The target is acylphosphatase from Lactobacillus: METWKLVVSGLVQGVGFRWSVLNYAQSLGINGTVKNNADSTVTIILQADKQTVNSFIQNLPKHISPFAKIENIQAEELPGVEKMHDFHVLY

The starting nanobody, numbered sequentially rather than by an antibody scheme, is: EVQLVESGGGLVQPGRSLTLSCAASGSTISTAAMGWYRQAPGKQRELVAAILGSRTNYADSVKGRFTISRDNAKNSIYLQMNSLRPEDTALYYCARWPGEDVPYYYWGQGTQVTVSS

Here is the predicted structure of the unmutated complex.
């Protein structure tokens, strides 16, 4: 099981974005986390294969608040991450 | 359980007005992102209008004709639809976006608006 880190930039804090991500990931049965970063970006951790992660990225704009705007998503695989068992918001 | 109940739809002539209402129960809406979607037969559901706090967002096709508002005391949102056109014919849905206190989408059953001569 691969682990992918997505760093999302844009209008993504204070607009319900993390909760939209939570809802979408849970609907797909994907485990991981989502967190606001100090630099106004959001980090999403997904435990899924690359094809599933690419689909998540493609469809994410359809599943977020109209008050949020994704400008960029940078993705990288993380090695050595232990298996997660749910999806939740980190603070 | 959060429930959203729409009302106010009907058959109207082009150029007329309607007001849609959406009453929410099970959670307050004062800090929620709320809105209206519509779906015409054979088309995908589209966002019409949304409200979060004092911020509003409108589809280009309705801007200047439709106004979304919220009444926190009645736990309701409204859509004032003026200068209705046949292309506004659709099933209109009230929606609530996920947030910290209610982390799921909620949808109403829809109310039909038909604009025809």

All structures and binding outcomes described here come from computation, not from measurement.

The first step makes the mutation Y105Q in the nanobody's CDR3, where Tyr105 rests against the target's Asn23 and hydrogen-bonds to the backbone of its His63. The change is predicted to be beneficial. Gln105 loses the hydrogen bond and only grazes Asn23, so the contacts do not explain the gain. This variant becomes the template, the best design so far, on which further mutations are made.

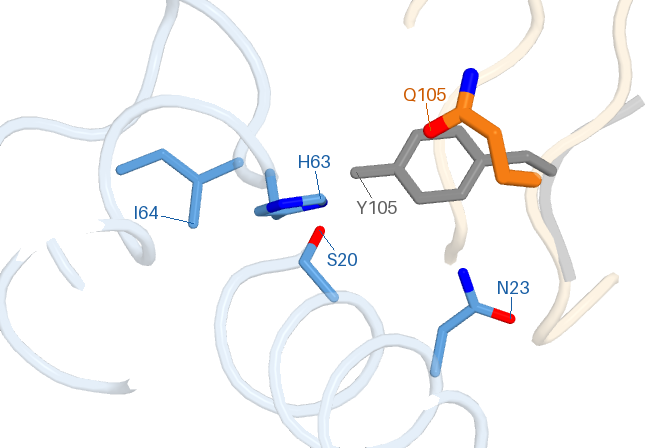
Y105Q, with the old side chain in gray, the new one in orange, and target residues Ser20, Asn23, His63 and Ile64 in blue. Only one of the repeated predictions is pictured each time, with dashes for its possible hydrogen bonds; some don't hold up in repeat predictions, and the text doesn't count them.

In CDR2, R55I replaces an arginine that lies against the target's Phe67. A large loss is predicted, and the template is kept. The variant cannot be placed reliably on the target. Arginine's long, flexible chain and flat charged end may fit beside an aromatic ring better than a short, branched isoleucine does.

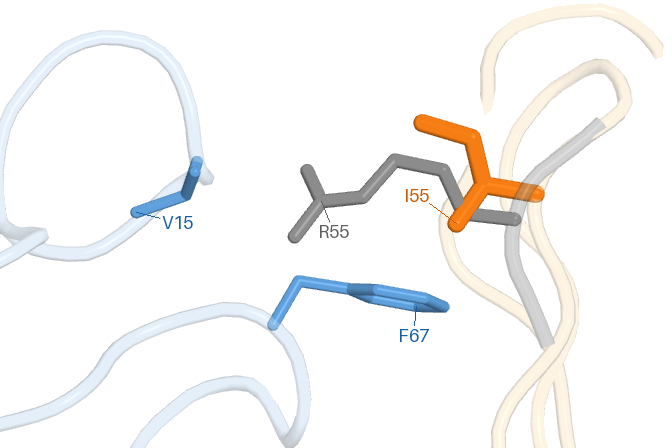
R55I beside the target's Val15 and Phe67.

Nearby, N57F changes an asparagine that contacts the target's Pro66 and Phe67. This mutation is predicted to be neutral and is not adopted. Phe57 meets the same two residues, and its added hydrophobic surface apparently brings no net advantage.

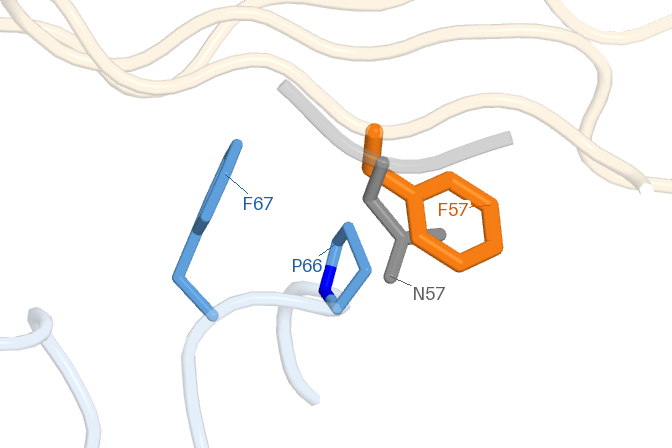
N57F with target residues Pro66 and Phe67.

N57W puts tryptophan in place of the same asparagine, next to the target's Pro66 and Phe67. The prediction is a loss, so Asn57 stays. Trp57 still reaches both partners, which leaves the cause unclear, though its double ring may be awkward to accommodate.

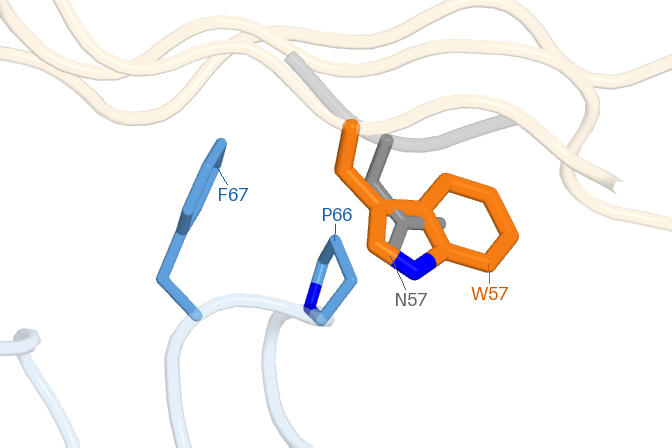
N57W with target residues Pro66 and Phe67.

The next step, W97L, alters the CDR3 tryptophan that covers the target's Ser65 and Pro66. It is predicted to be deleterious and is dropped. No dependable binding arrangement emerges, perhaps because leucine cannot span this target loop as the broad indole ring does.

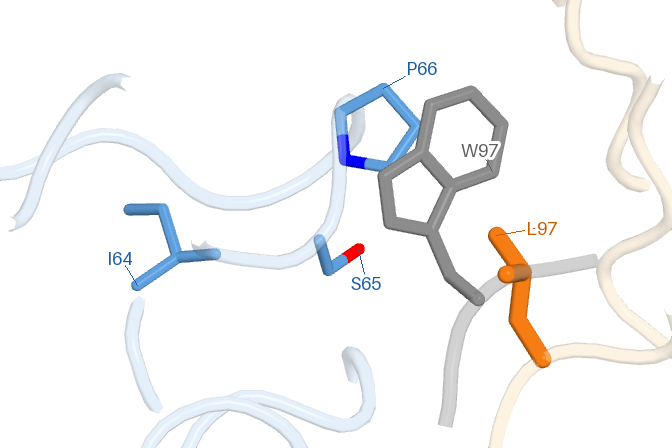
W97L near Ile64, Ser65 and Pro66 of the target.

A50D replaces a CDR2 alanine tucked against the target's Pro66 and Phe67. The result is a large predicted loss, and the template stands. The modelled complex becomes uncertain. Aspartate probably brings both extra bulk and a polar, charged group that is costly to bury against two nonpolar rings.

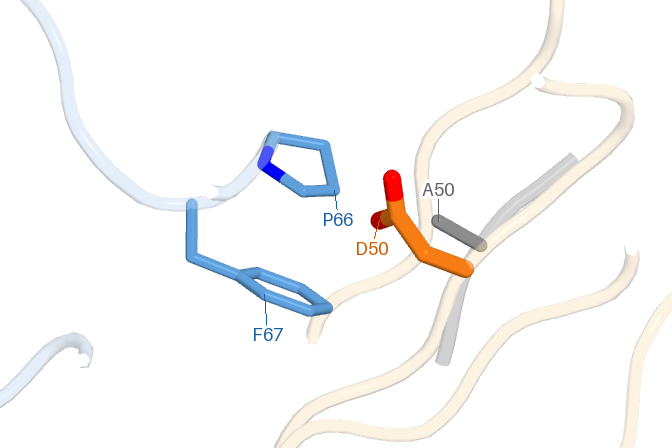
A50D facing the target's Pro66 and Phe67.

Back in CDR3, G99S adds a side chain to a glycine that only brushes the target's Trp19. A gain is predicted, and Ser99 joins Gln105 in the template. Its contact with Trp19 is just as light, so any benefit may lie in the loop itself, since serine allows fewer backbone conformations than glycine.

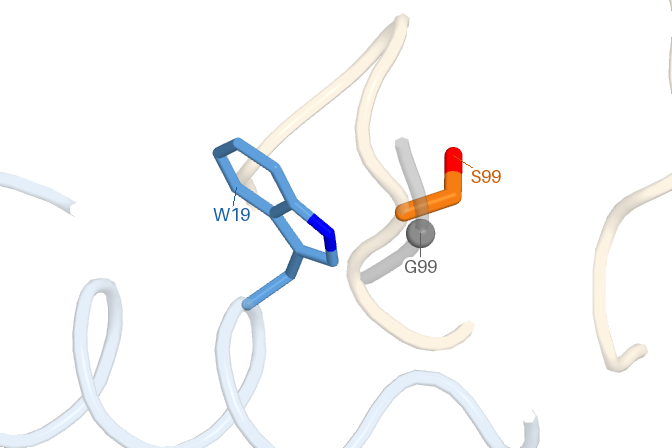
G99S alongside the target's Trp19.

N57F is now tried on the updated template, in which Asn57 leans on the target's Phe67 alone. No appreciable change in binding is predicted, and the asparagine is retained. Phe57 contacts Pro66 as well as Phe67, a reminder that an extra contact need not make a better design.

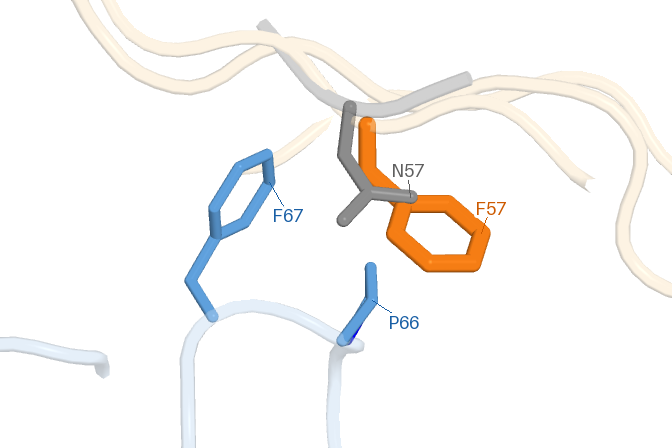
N57F on the Ser99 template, with the target's Pro66 and Phe67.

L52I exchanges the CDR2 leucine that sits against the target's Phe67 for its isomer. The swap is predicted to be strongly deleterious and is discarded. The nanobody no longer has a well-defined position on the target. Isoleucine is similar in size and hydrophobicity but branches closer to the backbone, which suggests that exact shape matters here.

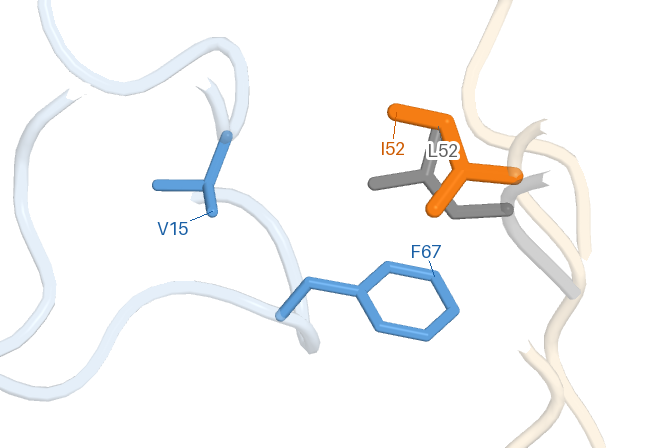
L52I next to target residues Val15 and Phe67.

Also in CDR2, T56M lengthens a threonine that has only glancing contact with the target's Phe67. The predicted effect is neutral, leaving the template as it is. Met56 remains at the margin of Phe67, so the longer side chain seems to find nothing more to hold.

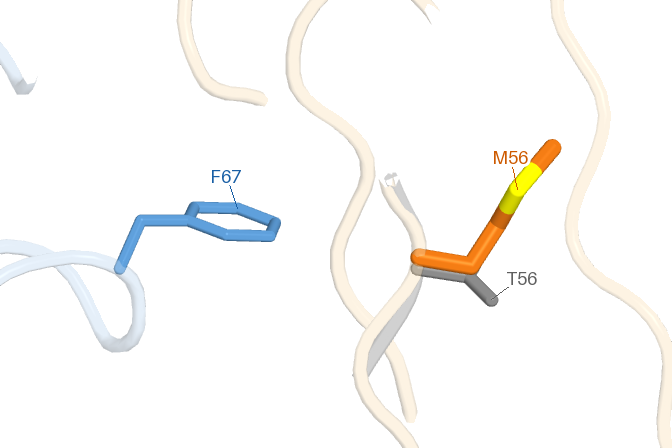
T56M near the target's Phe67.

P98E changes the CDR3 proline that nestles against Trp19, Ser20 and Asn23 on a target helix. Predicted binding suffers a large loss, and Pro98 is kept. The variant yields no trustworthy model of its contacts. Glutamate likely removes both a compact packing surface and the backbone restraint that shapes the loop.

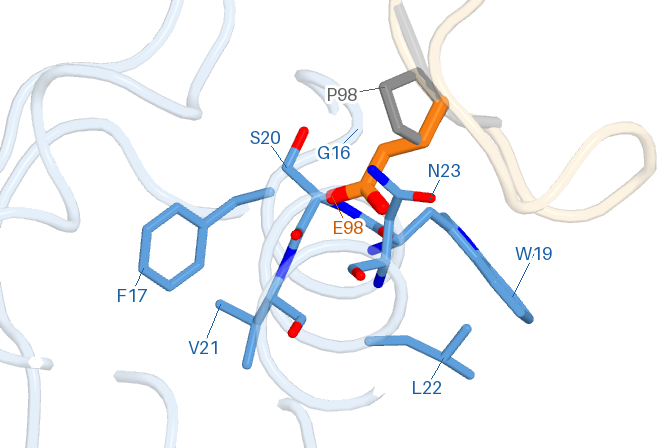
P98E, laid onto the template's pose, with target residues Gly16, Phe17 and Trp19 through Asn23.

A50S revisits the CDR2 alanine that meets the target's Pro66 and Phe67, this time adding a hydroxyl group. The mutation is predicted to be strongly deleterious, so Ala50 remains. As with aspartate, the nanobody's placement on the target is in doubt. Serine is uncharged, which suggests that even a little extra size or polarity is poorly tolerated against these two rings.

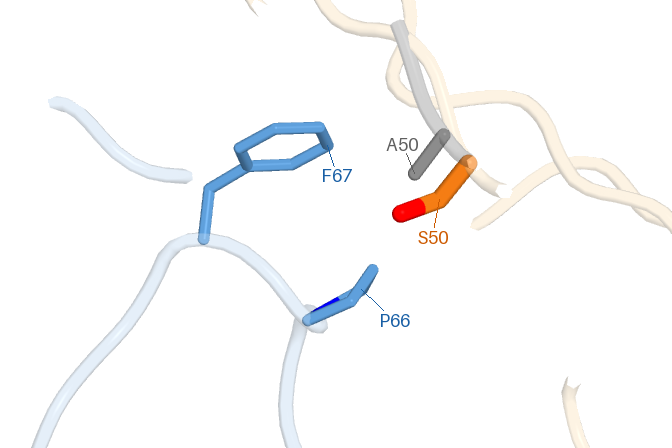
A50S facing the target's Pro66 and Phe67.

In CDR3, E100I replaces a glutamate that lies along the target's Trp19 and hydrogen-bonds to its Tyr91. This step is predicted to be highly deleterious and is not carried forward. How the variant would sit on the target is unresolved. An isoleucine side chain cannot form that hydrogen bond, and its branching may also disturb the loop.

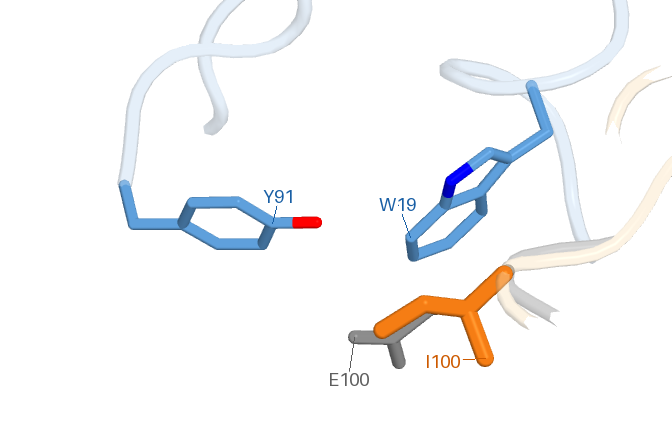
E100I with Trp19 and Tyr91 of the target.

W97L returns, now with Ser99 in place and with Trp97 still covering the target's Ser65 and Pro66. A large predicted loss follows, so the tryptophan stays. Leu97 keeps Pro66 but not Ser65. Elsewhere, the nanobody's Pro98 loses its packing against the target's Ser20, while its Glu100 gains a salt bridge to the target's Arg18. The smaller side chain appears to let CDR3 shift, at a cost that the new charge pair does not repay.

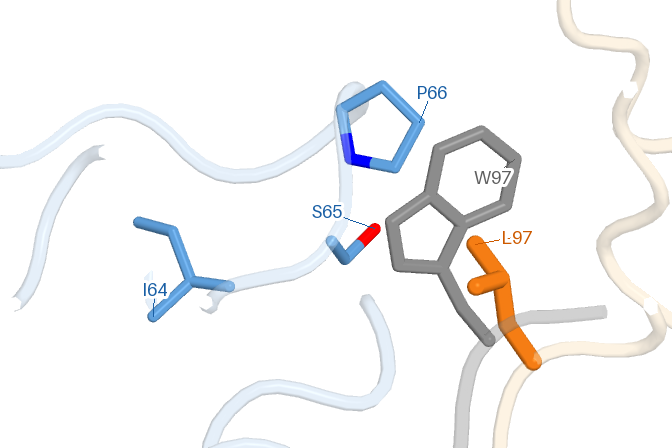
W97L on the Ser99 template, with target residues Ile64, Ser65 and Pro66.

Y104K alters a CDR3 tyrosine that skims the target's Asn23 and Gln26. The mutation is predicted to be beneficial, and Lys104 enters the template. It makes only faint contact with Asn23, so direct interactions do not account for the result. A flexible, charged residue may simply suit the edge of the interface better than an aromatic one.

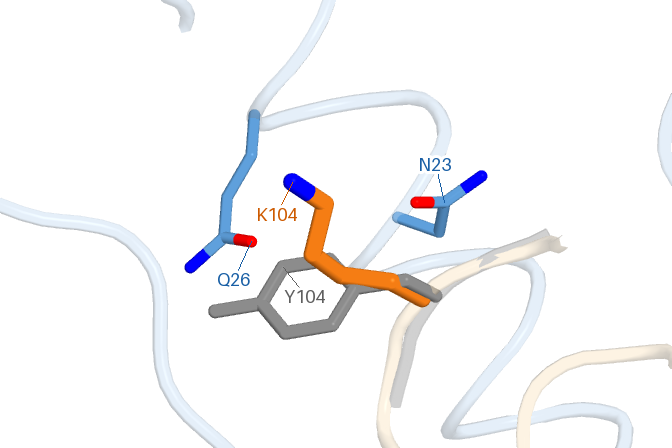
Y104K beside target residues Asn23 and Gln26.

On this template, R55I again replaces the arginine resting on the target's Phe67. It gives a predicted loss and is set aside. This time Ile55 is modelled against Phe67, suggesting that hydrophobic contact alone does not supply what arginine offers.

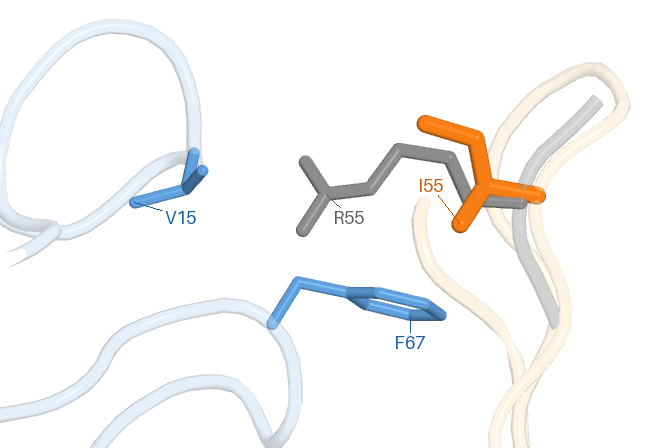
R55I on the Lys104 template, with the target's Val15 and Phe67.

G53R places arginine at a CDR2 glycine that has no consistent contact with the target. The outcome is a predicted gain, and the mutation is kept. Arg53 just reaches the target's Gly14. So light a touch is a weak explanation, and an effect on the shape of CDR2 is also possible.

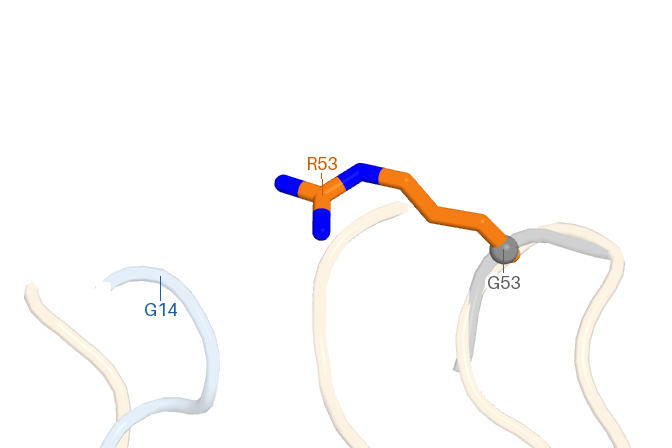
G53R near the target's Gly14.

The best design overall carries G53R, G99S, Y104K and Y105Q, with a large predicted gain over the starting nanobody and a confidently modelled interface: EVQLVESGGGLVQPGRSLTLSCAASGSTISTAAMGWYRQAPGKQRELVAAILRSRTNYADSVKGRFTISRDNAKNSIYLQMNSLRPEDTALYYCARWPSEDVPKQYWGQGTQVTVSS

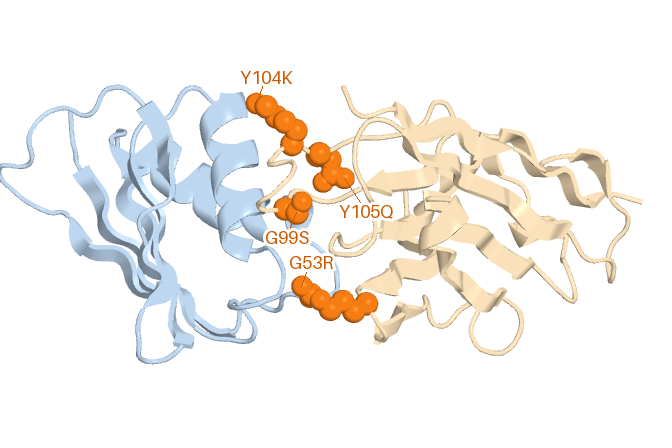
The final complex, with the target in pale blue, the nanobody in pale orange and the mutated side chains as orange spheres.

The predictions favor a binder that fits closely around the target's Pro66 and Phe67. The nanobody's Ala33, Ala50, Leu52, Arg55 and Asn57 surround Phe67, while Ala50 and the framework residue Leu47 meet Pro66. Position 50 favors a small nonpolar side chain, position 52 the shape of leucine, and position 55 arginine over isoleucine. Aromatic bulk at position 57 brings no predicted benefit.

In CDR3, the predictions favor a broad ring at position 97, where tryptophan covers the target's Ser65 and Pro66 and, in the final model, hydrogen-bonds to the backbone of its Ile64. They also favor a rigid Pro98 against the target helix, and a Glu100 that engages the target's Trp19 and Tyr91. Substitutions in this core are best avoided, even seemingly conservative ones. The predicted gains come at its margins, where polar or charged side chains replace glycines at positions 53 and 99 and tyrosines at positions 104 and 105.